A tyrosine on one of the target's helices stood out at the modelled binding site, where both CDR1 and CDR3 of the starting nanobody (VHH) met it. The site ran from this helical surface across neighbouring strands to a histidine-bearing loop. The target was a PadR family transcriptional regulator from Virgisporangium. All complexes were computed models, and all binding outcomes were predicted from them rather than measured.

Target sequence: MQCVDATQLLKGVLDLAVLAALRHDDGYGYDILRRLRTAGLEDVGDASVYGTLRRLFQAGYLTTYVVPSDEGPHRKYYALNAAGRVHLDRSSKVWRGFVSTMDQLLDERGITA

Starting binder sequence: QVQLVESGGGLVQAGGSLRLSCAASGFLDDDYAIGWYRQAPGKEREFVAAIWWDGSNPYYADSVKGRFTISRDNAKNTVYLQMNSLKPEDTAVYYCAVGWGAASDRESEYLYWGQGTQVTVSS

Co-folded model of the target and the binder:
Amino acid sequence: MQCVDATQLLKGVLDLAVLAALRHDDGYGYDILRRLRTAGLEDVGDASVYGTLRRLFQAGYLTTYVVPSDEGPHRKYYALNAAGRVHLDRSSKVWRGFVSTMDQLLDERGITA
Amino acid sequence: QVQLVESGGGLVQAGGSLRLSCAASGFLDDDYAIGWYRQAPGKEREFVAAIWWDGSNPYYADSVKGRFTISRDNAKNTVYLQMNSLKPEDTAVYYCAVGWGAASDRESEYLYWGQGTQVTVSS
């Protein structure tokens, strides 16, 4: 029996989590993973986040670019494009409606007070 | 998950050459990079070289520039470290590692590590 934790809930919404992690700042793979974990998704793995980034990129929601250095490390960044920002906005509204519905269902005193 | 296996280590005289291999099992693409690190007895692990999985933008520590070359064989899921003009100071266990989104000299940005291969350079 699998322990109840946020990982099970996340399976339905990882696309939204990754889009949200890119809302304010572009990010490279390790940095995006770190943002998600710092936000409270501590058990999320790189394979899941990478698969999500690839899916979002192929769906047309992300762009990538490289930040070069003359003699140092290079980083490959993901960024939301215009379509990705629209998708984030729409998905966030759907999520907030879902949360509201679930909060009502989980309220021990019922839907209306 | 990615697993990494280093090979090609051994005993070599100073001035000699070795080629290390890092074979990856599992799927990697152009968003990943391979780095080489080494650890001599009693010392901290140090960066040697890194390259993107697509073979681009090799990057070296100052101590090995001009002597070591990192490269990738697209057909074999393998990254190589060609070590020439070896010195006794190069004696160490060499590790390869996979980084995501950066070919970096920051050890903490590497997610998967191999078990290491011993290189011994005798004088």

Residues were numbered sequentially along each chain, not by an antibody scheme. Every change was made in the binder, and each design was compared with its parent sequence, the best one up to that point.

## Design 1: L111K

Set against the parent sequence, the L111K design was predicted to bind far more weakly. L111, in CDR3, had packed against target D46. Although a lysine might in principle have paired with that aspartate, no reliable complex was obtained, suggesting that the position needed nonpolar packing more than a complementary charge.

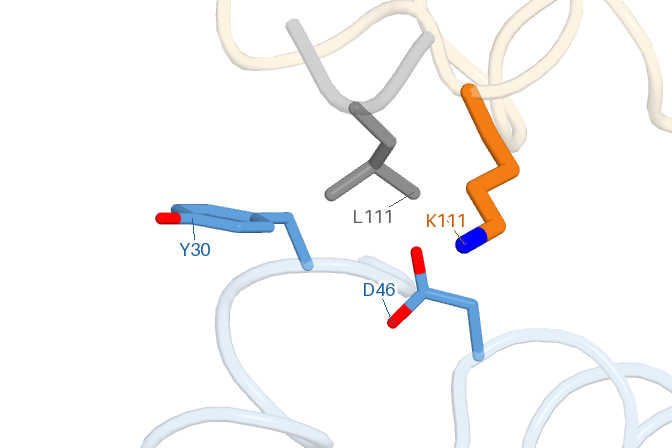
L111K beside target Y30 and D46, with the old side chain in gray, the new one in orange and target residues in blue. In every panel, a dashed line is a polar contact in that particular model; a bond that most other predictions lack is treated as absent in the text.

## Design 2: D31E and Y112W

The predicted effect of D31E with Y112W was a large reduction in binding. In CDR1, D31 had touched target Y50, formed a salt bridge with target K76 and hydrogen-bonded to target Y78. In CDR3, Y112 had hydrogen-bonded to target D46. Both replacements were larger, but the variant could not be placed with confidence, and neither change could be blamed alone.

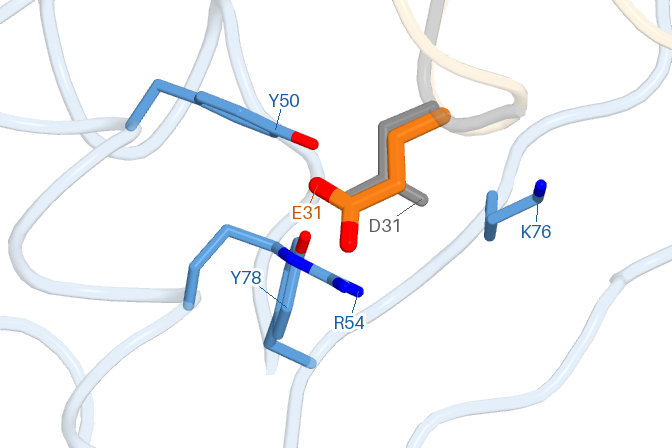
D31E superimposed on the parent pose, with target Y50, R54, K76 and Y78.

## Design 3: L111G

Computed binding after L111G was worse than that of the parent sequence. Glycine removed the CDR3 side chain that had rested on target D46, and the binding mode became uncertain. Lost packing or a more flexible backbone could have been responsible.

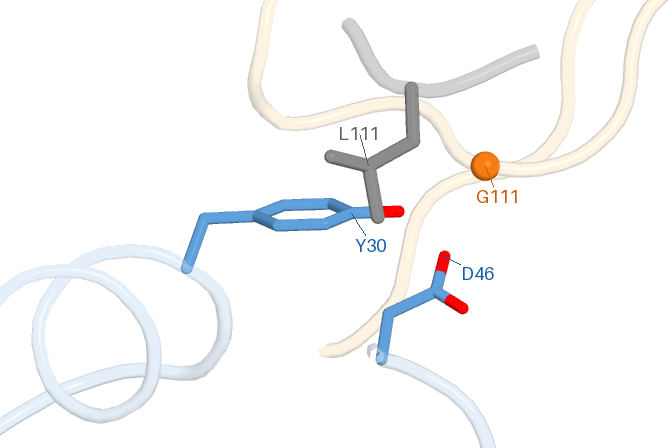
L111G with target Y30 and D46.

## Design 4: D31M

D31M was expected to leave the binder holding the target far less tightly. Methionine could not reproduce the CDR1 aspartate's salt bridge to target K76 and was a poor hydrogen-bond partner for target Y78. No dependable pose emerged, consistent with a need for those polar contacts.

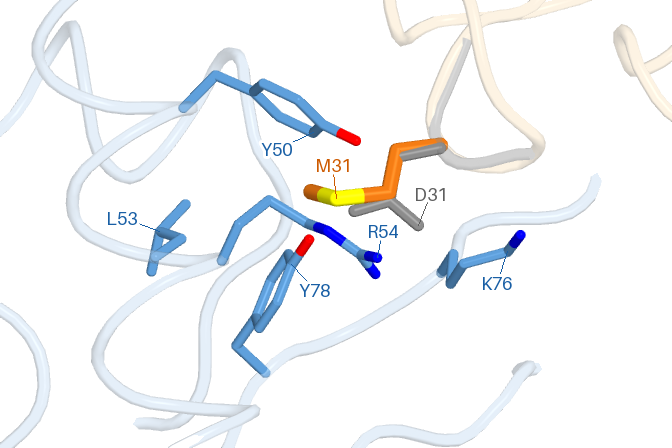
D31M overlaid on the parent pose, with target Y50, L53, R54, K76 and Y78.

## Design 5: N57L

The N57L design gave a predicted gain in affinity. This CDR2 position lay against H74 in the target loop both before and after the change. Leucine is close to asparagine in size, and its nonpolar surface plausibly suited the histidine ring better than an amide did. N57L was carried forward into the parent sequence.

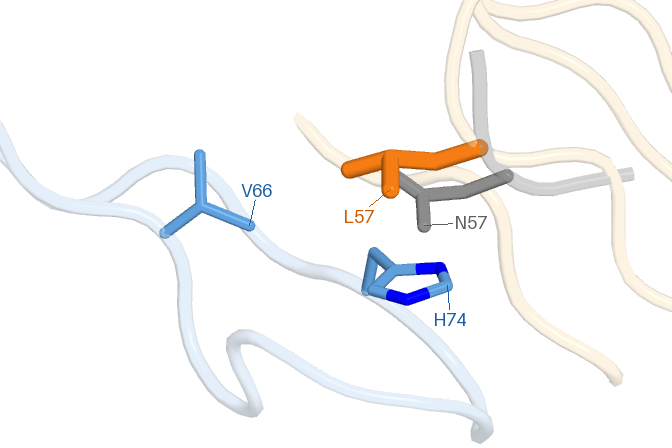
N57L with target V66 and H74.

## Design 6: L111Y

Compared with the new parent sequence, the L111Y design showed far inferior modelled binding. In this parent, L111 of CDR3 contacted target Y30 as well as D46. With tyrosine the complex was poorly defined, perhaps because a large, rigid ring did not fit where leucine had.

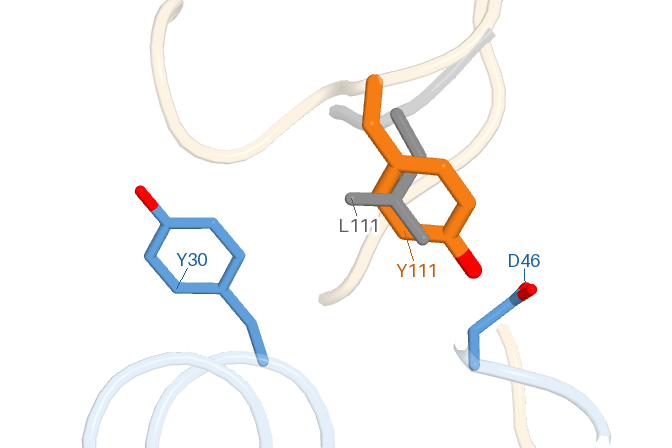
L111Y superimposed on the parent pose, with target Y30 and D46.

## Design 7: D31Y

The computed effect of D31Y was a steep drop in binding. A bulky neutral ring replaced the CDR1 carboxylate that had engaged target K76 and Y78. Stacking with target Y50 was chemically conceivable, but no trustworthy pose supported it, and the lost charge probably contributed to the result.

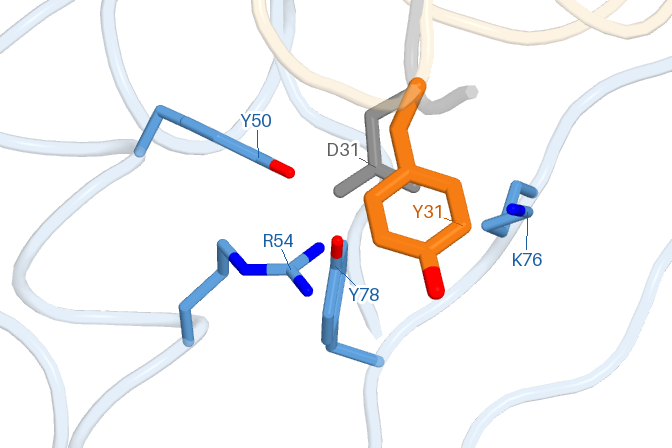
D31Y overlaid on the parent pose, with target Y50, R54, K76 and Y78.

## Design 8: Y112F

Predicted binding after Y112F was much worse than that of the parent sequence. The change removed only the hydroxyl through which this CDR3 tyrosine had hydrogen-bonded to target D46. The model nevertheless failed to settle on a pose, which pointed to that bond as an important anchor.

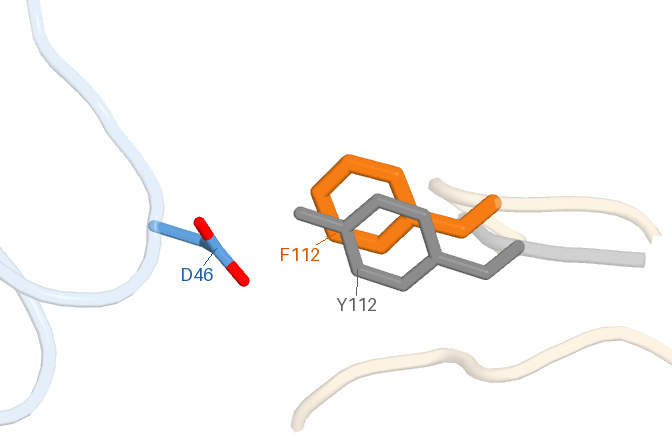
Y112F with target D46.

## Design 9: L111F

L111F was predicted to weaken binding greatly. The CDR3 leucine had packed against target Y30 and D46, whereas the phenylalanine variant had no well-supported placement. Together with L111Y, this suggested that hydrophobicity was not enough and that aromatic rings were the wrong shape here.

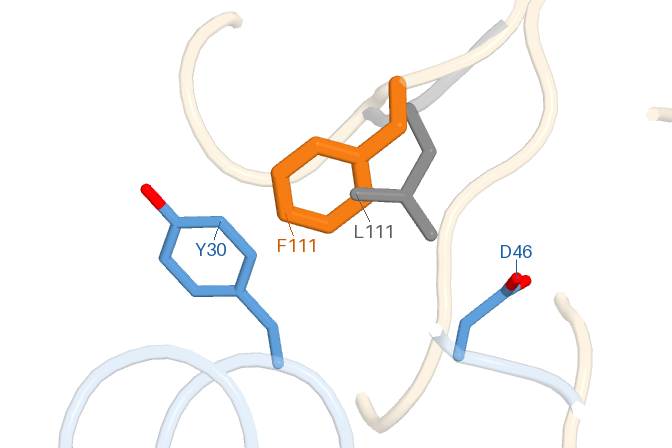
L111F superimposed on the parent pose, with target Y30 and D46.

## Design 10: L111I

The L111I design gave a large predicted loss of affinity. Isoleucine contacted target Y50 instead of target Y30 and D46, while binder D29 and D31 both lost their packing against that tyrosine and D29 also lost its hydrogen bond to it. Moving the side-chain branch closer to the backbone apparently disturbed the interface well beyond CDR3.

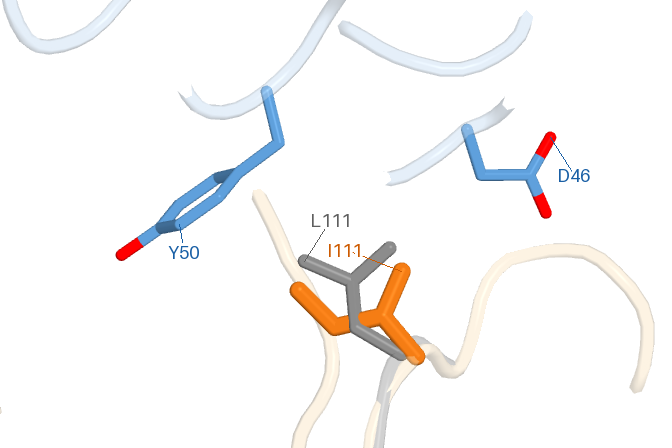
L111I with target D46 and Y50, the parent binder laid onto the new pose.

## Design 11: G101N

Set against the parent sequence, the G101N design was far inferior in computed binding. G101 of CDR3 had shared a main-chain hydrogen bond with target strand residue K76. The asparagine variant yielded no convincing complex, possibly because such a close approach between backbones left little room for a side chain.

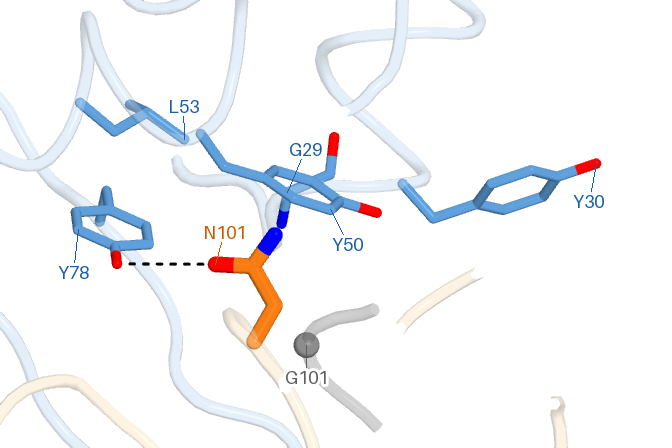
G101N with target G29, Y30, Y50, L53 and Y78.

## Design 12: W52P

The modelled effect of W52P was a severe reduction in binding. The CDR2 tryptophan had lain against target H74 and R75, and with proline the binder could not be positioned reliably. Proline removed the aromatic surface and a backbone hydrogen-bond donor, so it may have distorted CDR2 as well.

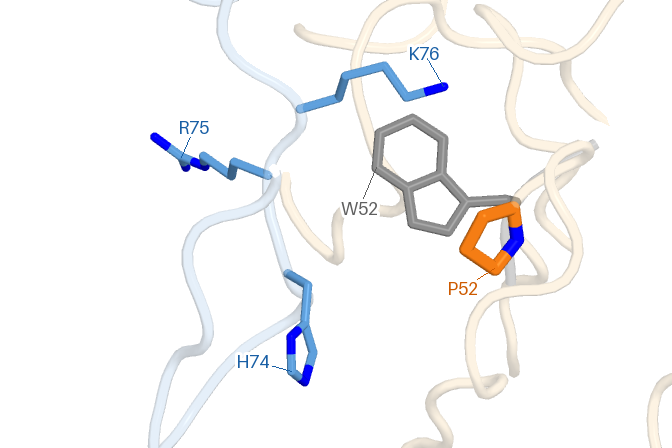
W52P with target H74, R75 and K76.

## Design 13: G101S and A103L

Predicted binding after G101S and A103L was worse than that of the parent sequence. Both CDR3 positions kept their main-chain bonds, to target K76 and H74 respectively. S101 added packing against target Y28 and G29 and hydrogen bonds to the target backbone at G29 and K76, whereas L103 added nothing. Elsewhere, binder Y59 gained contact with target E71, and binder W52 lost contact with target R75. The contacts did not readily explain the decline, and the two changes were not separated.

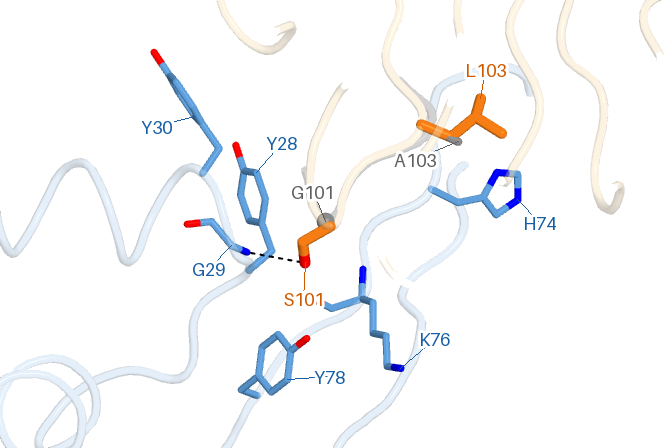
G101S and A103L with target Y28, G29, Y30, H74, K76 and Y78.

## Design 14: D31L and W100Y

D31L with W100Y was expected to leave binding far weaker. W100 of CDR3 had nestled among target G29, L33, D46, V49, Y50 and L53, and D31 of CDR1 had bonded to target K76 and Y78. The variant's pose was uncertain. Earlier replacements of D31 suggested that its loss could have been sufficient, so the effect of tyrosine at position 100 remained unknown.

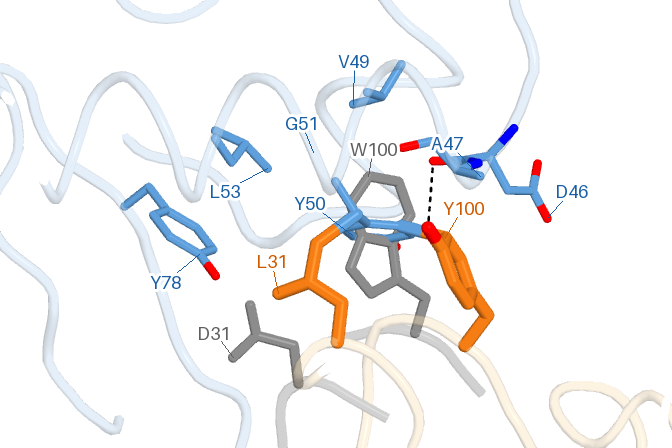
W100Y and D31L with target D46, A47, V49, Y50, G51, L53 and Y78.

## Design 15: A103E

The A103E design gave a large loss in predicted affinity. A103 of CDR3 had bonded through its backbone to that of target H74. Despite the neighbouring positive charge of target R75, glutamate produced no credible pose. A long, charged side chain may have been hard to accommodate so near the target backbone.

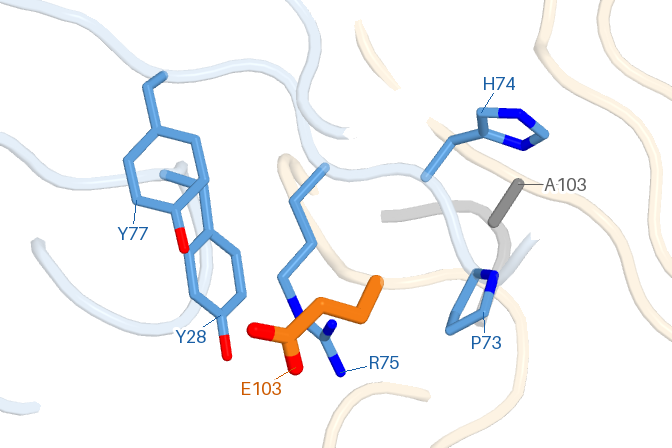
A103E overlaid on the parent pose, with target Y28, P73, H74, R75 and Y77.

## Design 16: Y112I

Compared with the parent sequence, the Y112I design was predicted to bind far less well. Isoleucine lacked both the ring and the hydroxyl that had reached from CDR3 to target D46, and the complex was left unresolved. As with Y112F, the missing hydrogen bond was a likely cause.

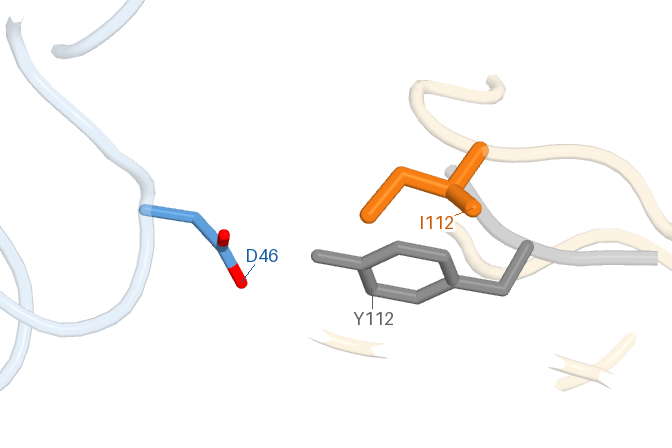
Y112I with target D46.

## Design 17: A103T

The computed effect of A103T was a large improvement in binding. Threonine kept the main-chain bond between CDR3 and target H74 and added a side-chain hydrogen bond to the backbone of that histidine. Its short hydroxyl-bearing side chain probably reinforced the pairing in a way that alanine, leucine and glutamate could not. A103T joined N57L in the parent sequence.

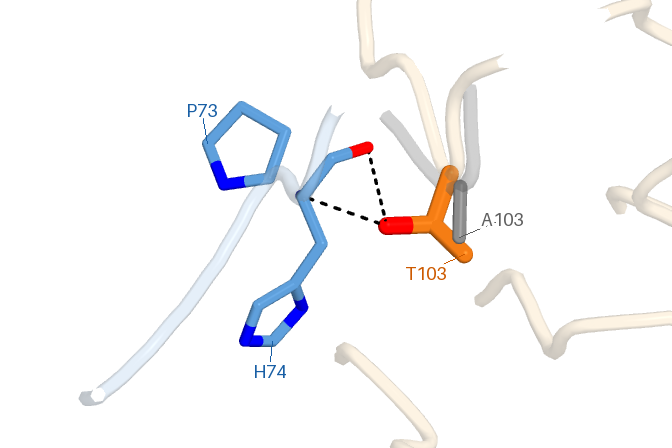
A103T with target P73 and H74.

## Design 18: W52F and W100M

Modelled binding after W52F and W100M was better than that of the parent sequence. In CDR2, F52 kept the tryptophan's contacts with target H74 and K76 but not R75. In CDR3, M100 occupied the same helical pocket and retained the main-chain bond to target Y30, gaining packing against that residue while losing target L53.

Elsewhere, binder D54 gained a salt bridge with target K76, binder Y32 met target D46, and the backbone of binder D31 bonded to target Y50. Binder D29 lost its hydrogen bond to target Y50, and D31 its packing against target Y78. The smaller side chains may have let the loops settle more favorably, although neither change could be credited alone. Both were kept.

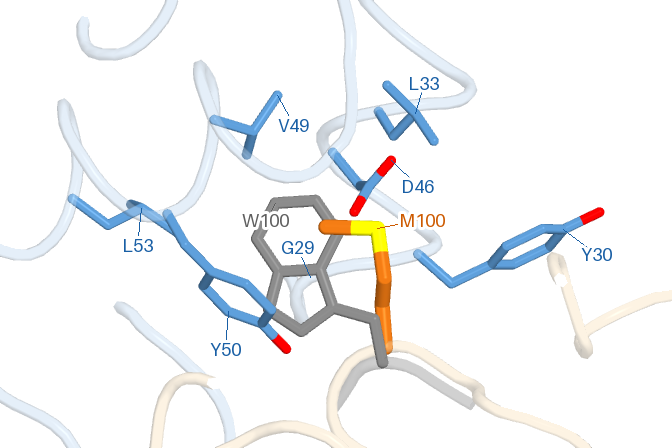
W100M with target G29, Y30, L33, D46, V49, Y50 and L53.

## The resulting interface

The best design overall carried W52F, N57L, W100M and A103T. It was predicted to bind far better than the starting nanobody, and its interface was modelled with confidence.

Final binder sequence: QVQLVESGGGLVQAGGSLRLSCAASGFLDDDYAIGWYRQAPGKEREFVAAIFWDGSLPYYADSVKGRFTISRDNAKNTVYLQMNSLKPEDTAVYYCAVGMGATSDRESEYLYWGQGTQVTVSS

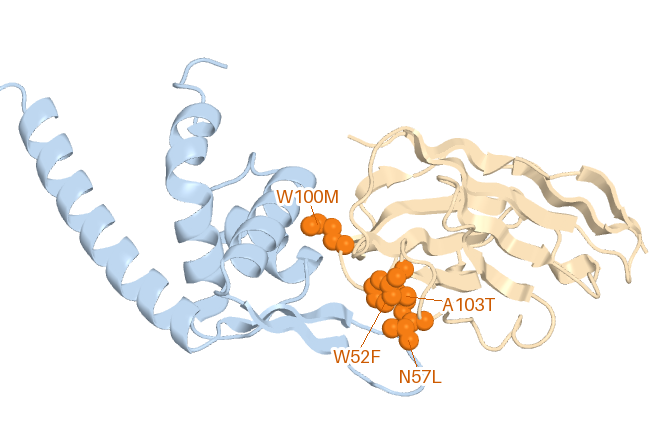
The whole final complex, with the target in pale blue, the binder in pale orange and side chains that differ from the start as orange spheres.

On the helical side of the site, the predictions favored precise polar anchors: aspartate at binder position 31, beside target Y50 and bonded to target K76 and Y78, and tyrosine at 112, with its hydroxyl on target D46. They favored leucine at 111 against target Y30 and D46, where charged, aromatic, beta-branched and glycine replacements all fared worse. Methionine at 100 suited the largely nonpolar pocket, at least alongside phenylalanine at 52.

Along the target's loop and strand, the predictions favored backbone pairing through glycine at binder position 101 and threonine at 103, with an aromatic residue at 52 and leucine at 57 against target H74. They disfavored asparagine at 101, glutamate at 103, proline at 52, and any loss of the carboxylate at 31 or the hydroxyl at 112. A nearby opposite charge on the target was not enough to make a new charged side chain favorable.